Researcher: The binder covers a largely helical surface of small ribosomal subunit protein uS15, where hydrophobic patches lie among charged residues.

The target sequence is: MSTDTENATNVATEADEQSVEAIAEKNAKGIPAADINPADFQLHKGDTGSADFQVALLTKRIKHLTDHMGEHKKDFASRRGLLTMVAQRRKLLDYLKRESVERYQKLIKGLGLRR

The starting minibinder, 81 residues long, is: GPKKDLLALSVRKLGPDEYNVFIGIRRGDGTRAYEADLTRADLRQLVRAAKREGMPVRIFPANEDNFEEALDAFDRALEEQ

Predicted structure:
Amino acid sequence: MSTDTENATNVATEADEQSVEAIAEKNAKGIPAADINPADFQLHKGDTGSADFQVALLTKRIKHLTDHMGEHKKDFASRRGLLTMVAQRRKLLDYLKRESVERYQKLIKGLGLRR
Amino acid sequence: GPKKDLLALSVRKLGPDEYNVFIGIRRGDGTRAYEADLTRADLRQLVRAAKREGMPVRIFPANEDNFEEALDAFDRALEEQ
Repeated sequence: MSTDTENATNVATEADEQSVEAIAEKNAKGIPAADINPADFQLHKGDTGSADFQVALLTKRIKHLTDHMGEHKKDFASRRGLLTMVAQRRKLLDYLKRESVERYQKLIKGLGLRR
Repeated sequence: GPKKDLLALSVRKLGPDEYNVFIGIRRGDGTRAYEADLTRADLRQLVRAAKREGMPVRIFPANEDNFEEALDAFDRALEEQ
């Protein structure tokens, strides 16, 4: 039996841990923007004002912008736009949850907004 | 020179063991942002990774009443020298 392997074992263990980016990206996955059709969340034909529809539309736009920011990391104006849309979507989601937990839950499930 | 590295987290509790989190990662002059729903264990894993990498962590608690203010503070932290 060799006593010379303790340091090698420790180094190998540390090399297996995930980076900050890997953990963030793993947890940030939702349904792709291309798979989001806001019309599927309209309450009726011609609905342009419901919280359900507006959240779906914002979610698609947020996903598009998030992907853009991953490729253009110095685009600070896009980050401000992203934060504005997320705040707006949160306000609508909070409203919808107060109005109908059932609609809220169907919406977040359909858009992949919760695990 | 490039800005110092930073992990910024805007955290809003949604329920038992469920947090809506904005994750800002600054590496030098580059910044990436993610939105995720995390458990407490996920948050611990993220913070531990940042500490292992020597990356400062700043947390911006949010709630229904201050969400925009918390996001503004989050955004400003990512822009600071």

Modeller: All structures and outcomes here come from computation, not experiment.

Researcher: Binder Glu18, on strand 2, forms a salt bridge with target Arg114. Is E18K predicted to strengthen or weaken binding?

Modeller: Neither; predicted binding stays about the same. The lysine hydrogen-bonds to target Arg115's backbone, perhaps offsetting the lost bridge. The start remains the incumbent, the design each round builds on until a variant beats it.

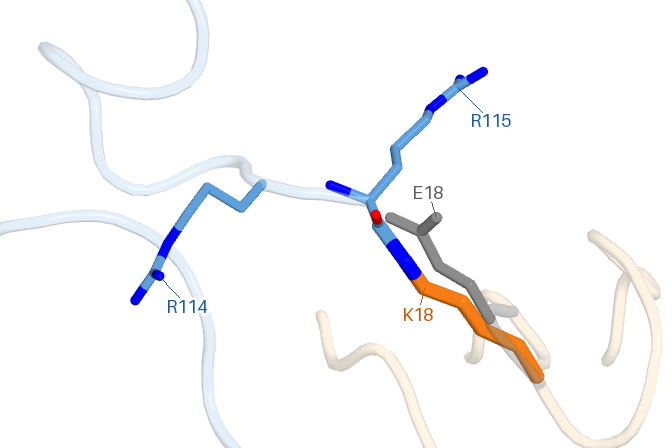
E18K beside target Arg114 and Arg115, with the old side chain gray, the new orange and target residues blue. These views use one predicted model apiece and draw its polar contacts as dashes; the text follows the consensus of the predictions, so the two can differ.

Researcher: Binder Ala36 touches target Asn27, and binder Glu64 pairs with target Arg98. How does A36F with E64R change affinity?

Modeller: Probably lowers it. The phenylalanine adds target Ala24 and Ala28, but the arginine loses the salt bridge. Either replacement could be responsible.

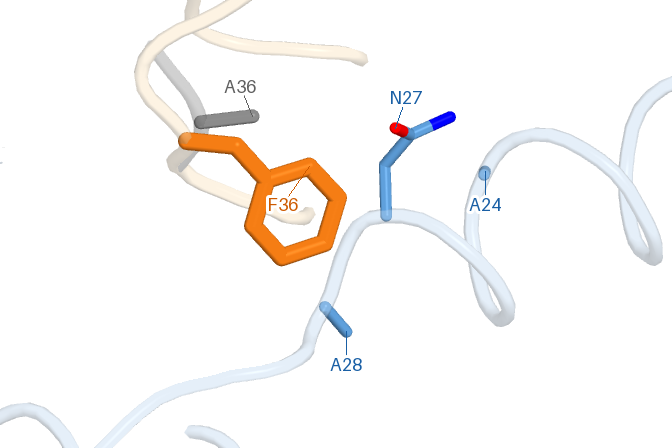
A36F with target Ala24, Asn27 and Ala28.

Researcher: Binder Ile25, on strand 2, rests against target Val20 and Glu21. Does I25T reduce affinity?

Modeller: No, predicted affinity seems steady, and the incumbent stays. A hydrogen bond to target Glu21 may compensate for lost hydrophobic contact.

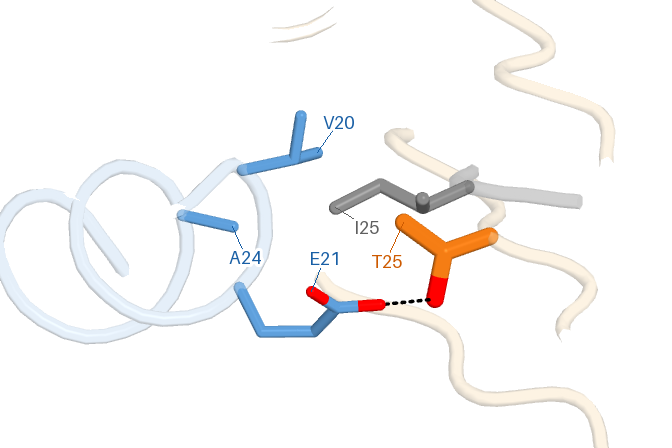
I25T with target Val20, Glu21 and Ala24.

Researcher: Binder Tyr34, on strand 3, covers target Ala24, Glu25 and Ala28. Does Y34Q strengthen or weaken binding?

Modeller: It is predicted to weaken it greatly. No reliable pose emerges, suggesting that the ring's broad face helps seat the binder.

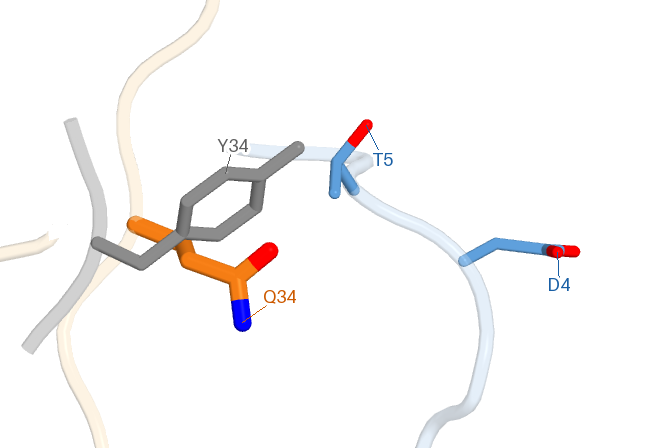
Y34Q near target Asp4 and Thr5, with the old binder laid onto the new pose.

Researcher: Binder Thr31 shares a backbone hydrogen bond with target Lys73, and binder Asp72 pairs with target Arg80. How does T31S with D72A change affinity?

Modeller: Probably lowers it sharply. The binder's placement becomes uncertain. Removing the acid may matter, but the effects cannot be separated.

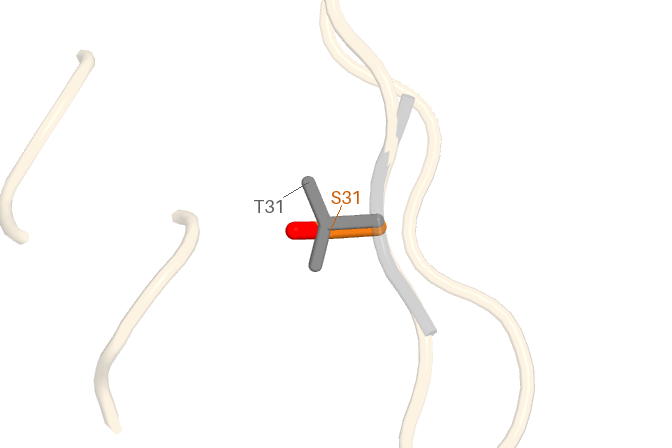
T31S, with the old binder laid onto the new pose and no target residue close enough to draw.

Researcher: Binder Glu35, on strand 3, bridges to target Arg89. Does E35H reduce affinity?

Modeller: Yes, modelled affinity decreases. Histidine lies against target Leu82 and Val86, apparently a poor exchange for the charge pair.

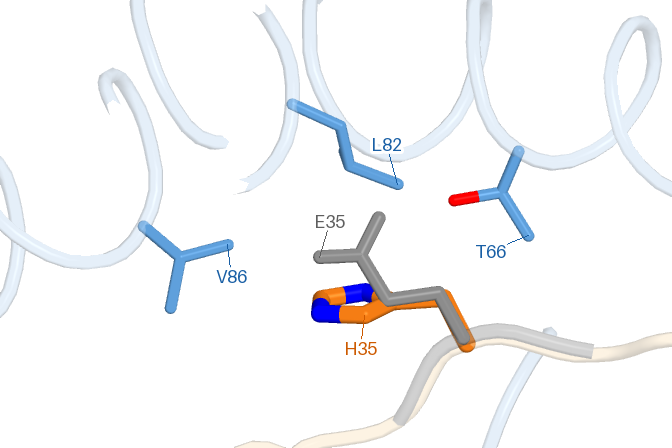
E35H with target Thr66, Leu82 and Val86, the old binder overlaid on the new pose.

Researcher: Binder Leu14 grazes target Arg90 and Lys97, while binder Phe22 contacts target Leu83 and Val86. Does L14A with F22H strengthen or weaken binding?

Modeller: The pair is predicted to weaken it. Neither new residue holds a lasting target contact, so reduced packing is a plausible cause.

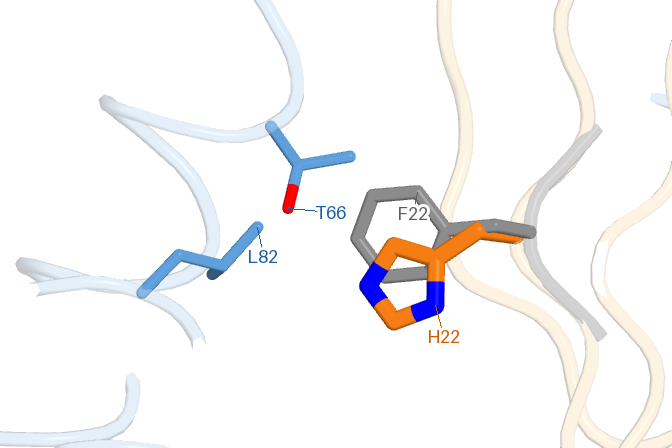
F22H with target Thr66 and Leu82, the old binder overlaid on the new pose.

Researcher: Binder Asp37, on strand 3, leans on target Arg114. How does D37L change affinity?

Modeller: Probably raises it, making this variant the incumbent. Leucine contacts target Lys29, Arg114 and Arg115, and its backbone hydrogen-bonds to target Asn27 and Arg115. It likely suits the long hydrocarbon stems of those basic side chains.

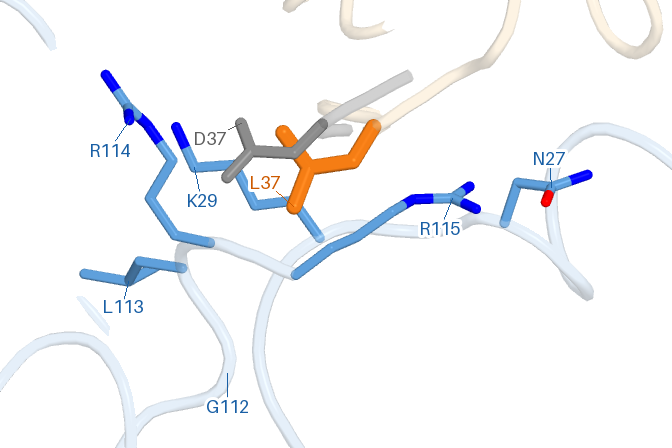
D37L with target Asn27, Lys29, Arg114 and Arg115.

Researcher: Binder Glu35 now pairs with target Lys29 and Arg89, and binder Asp75 with target Arg79. Does E35A with D75G reduce affinity?

Modeller: Yes, predicted affinity falls steeply, with no dependable pose. Lost salt bridges could contribute, as could glycine loosening binder helix 2.

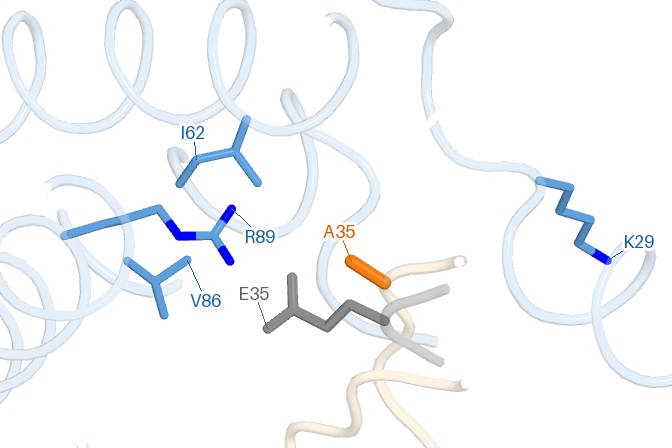
E35A with target Lys29, Val86 and Arg89.

Researcher: Binder Gln45 hydrogen-bonds to target Ala15 and Gln18, and binder Glu79 bridges to target Arg79. Does Q45Y with E79Y strengthen or weaken binding?

Modeller: It is predicted to weaken it greatly. The tyrosines retain packing against target Ile23 and Arg79, respectively, but lose those polar links, which may explain the drop.

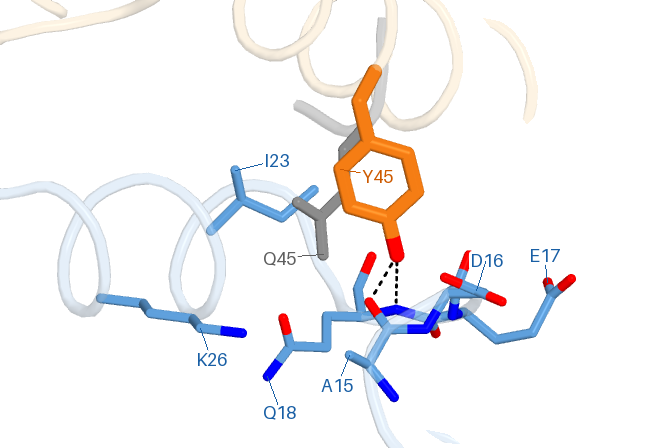
Q45Y with target Ala15, Gln18 and Ile23.

Researcher: Binder Thr31 now makes its backbone bond with target Gly70, and binder Leu71 touches target Leu83. How does T31V with L71E change affinity?

Modeller: Probably lowers it a great deal. The pose shifts, the valine has no stable contact and the glutamate hardly reaches target Leu83. A charge may be unwelcome beside that hydrophobic residue, though neither replacement is isolated.

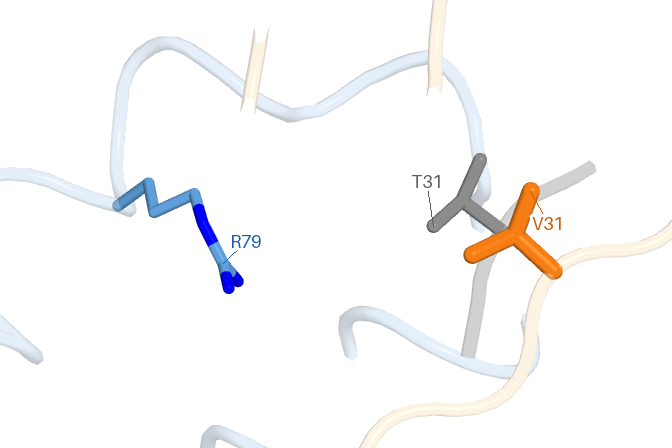
T31V with target Arg79.

Researcher: Binder Glu35 holds target Lys29 and Arg89, while binder Asn63, in a loop, brushes target Arg90. Does E35M with N63D reduce affinity?

Modeller: Yes, computed affinity drops sharply. The binder shifts, with methionine against target Ile62 and Val86 and aspartate making no steady contact. Packing again seems not to replace charge pairing.

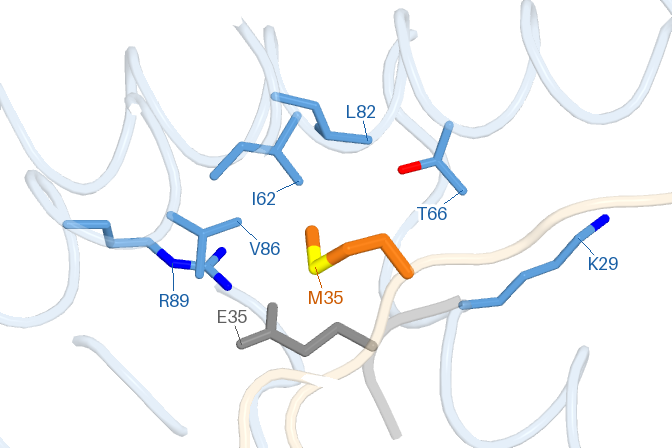
E35M with target Lys29, Ile62, Val86 and Arg89.

Researcher: Binder Ala49 sits against target Val20, and binder Glu79 pairs with target Arg79. Does A49G with E79L strengthen or weaken binding?

Modeller: Predicted binding is much weaker. Glycine only skims the target, while leucine meets target Phe76 and Arg79 without a salt bridge. Both losses may count, along with a more flexible binder helix 1.

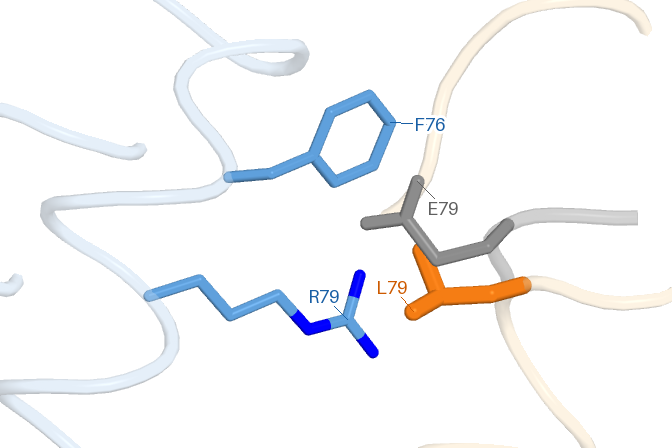
E79L with target Phe76 and Arg79.

Researcher: Binder Leu46, on helix 1, contacts target Val20 and Ile23. How does L46F change affinity?

Modeller: Probably lowers it. The ring adds target Ala24, but backbone bonds to target Asn27 and Gly70 disappear, suggesting that its bulk disturbs the fit.

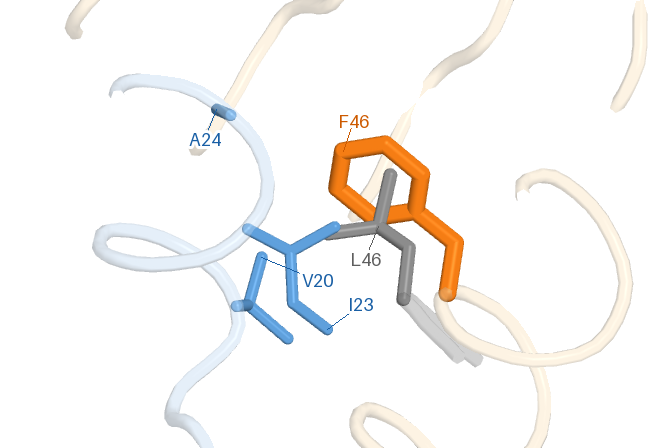
L46F with target Val20, Ile23 and Ala24.

Researcher: Binder Phe67, on helix 2, lies across target Val86 and Arg90. Does F67I reduce affinity?

Modeller: Yes, affinity is expected to decrease. Isoleucine contacts target Leu83 instead, probably lacking the ring's reach.

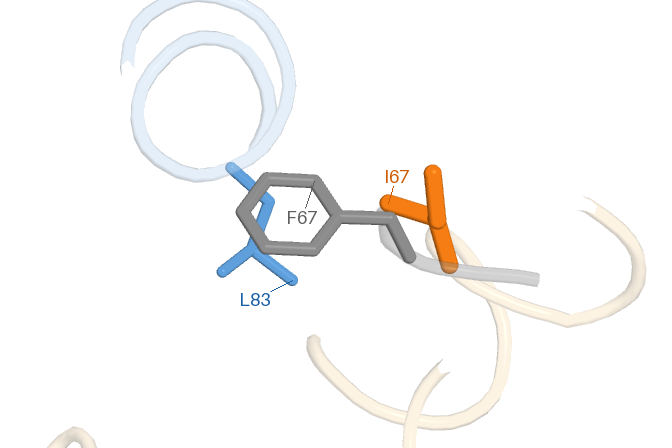
F67I with target Leu83, the old binder overlaid on the new pose.

Researcher: On strand 3, binder Thr31 bonds to target Gly70's backbone, and binder Ala33 touches target Met69. Does T31V with A33V strengthen or weaken binding?

Modeller: The pair is predicted to strengthen it, and both join the incumbent. Binder Val31 makes only glancing contact, while binder Val33 nestles against target Met69, Arg79 and Leu82. Fuller packing may explain the gain, though neither replacement earns sole credit.

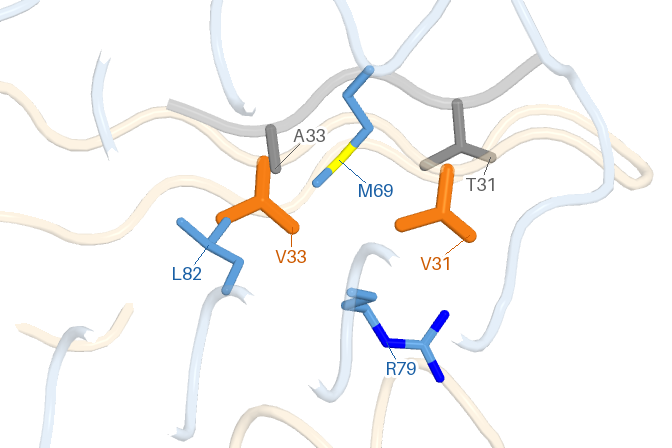
A33V and T31V with target Met69, Arg79 and Leu82.

Researcher: Binder Ile23 touches target Ala24, and binder Glu35 still pairs with target Lys29 and Arg89. How does I23V with E35Y change affinity?

Modeller: Probably lowers it severely. Valine scarcely reaches target Ala24, and tyrosine rests on target Val86. The missing salt bridges and thinner packing could both contribute.

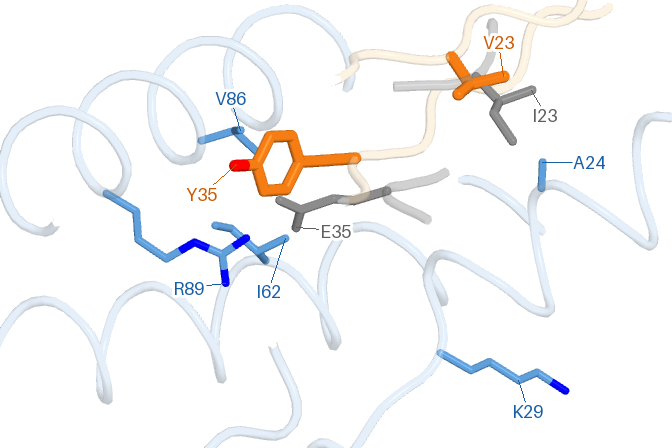
E35Y and I23V with target Ala24, Lys29, Val86 and Arg89.

Researcher: Binder Glu18 bridges to target Arg114 and touches target Arg115. Does E18Y reduce affinity?

Modeller: Yes, predicted affinity decreases. Tyrosine trades the bridge for a hydrogen bond to target Arg115's backbone. Lysine makes that trade without penalty in the starting design, so these contacts alone don't explain the result.

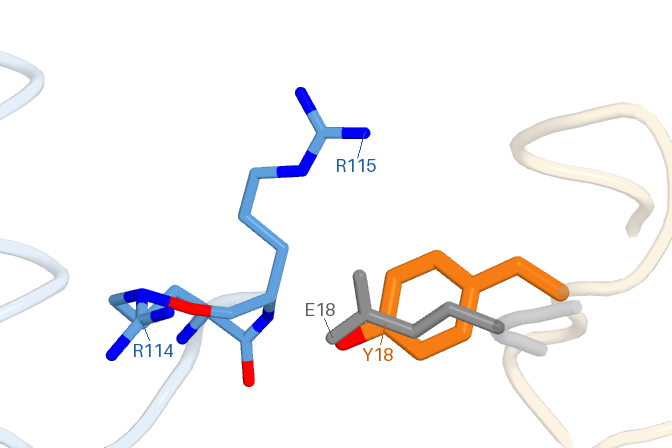
E18Y with target Arg114 and Arg115.

Researcher: Binder Phe22 contacts target Val86, and binder Glu79 bridges to target Arg79. Does F22L with E79T strengthen or weaken binding?

Modeller: It is predicted to strengthen it, so both replacements are kept. Leucine just brushes target Leu83 and Val86, while threonine hydrogen-bonds to target Arg79. Binder Leu71 gains contact with target Ala87, and binder Asp72 pairs with target Arg80, so helix 2 may sit better.

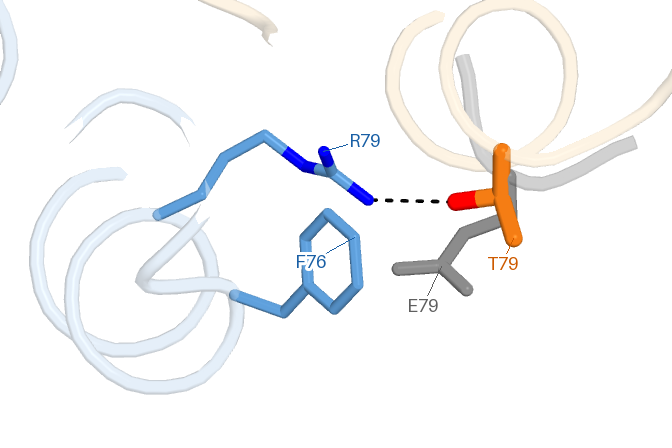
E79T with target Phe76 and Arg79.

Researcher: Which design is best overall?

Modeller: The one carrying F22L, T31V, A33V, D37L and E79T, which has a confidently modelled interface and is predicted to bind far better than the start.

Its sequence is: GPKKDLLALSVRKLGPDEYNVLIGIRRGDGVRVYEALLTRADLRQLVRAAKREGMPVRIFPANEDNFEEALDAFDRALTEQ

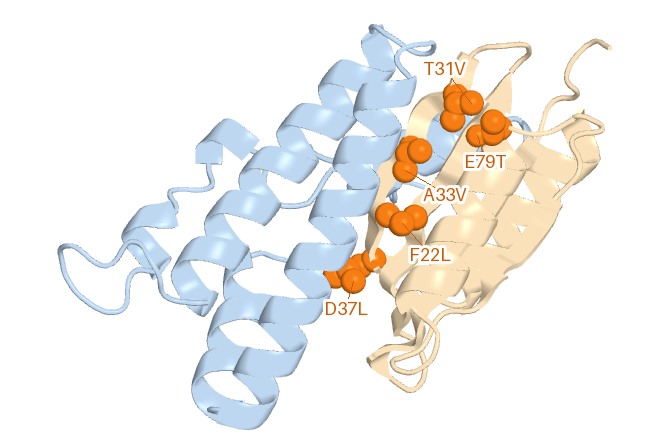
The final complex, with the target pale blue, the binder pale orange and side chains that differ from the start as orange spheres.

Researcher: What does this target want from a binder?

Modeller: The predictions favor a binder strand 3 with aromatic Tyr34, acidic Glu35 facing target Arg89, hydrophobic Leu37 against the target's tail, and valines together at 31 and 33. On binder helix 1, they favor leucine over a bulkier ring at 46. On helix 2, they favor Phe67 and, less certainly, acids at 72 and 75 facing the target's arginines. Binder Leu22 and Thr79 are favored as a pair.

They disfavor trading binder Glu35's charge for packing, or removing the rings at 34 and 67. Paired replacements also caution against glycine in the binder's helices and an acid at binder position 71, beside target Leu83.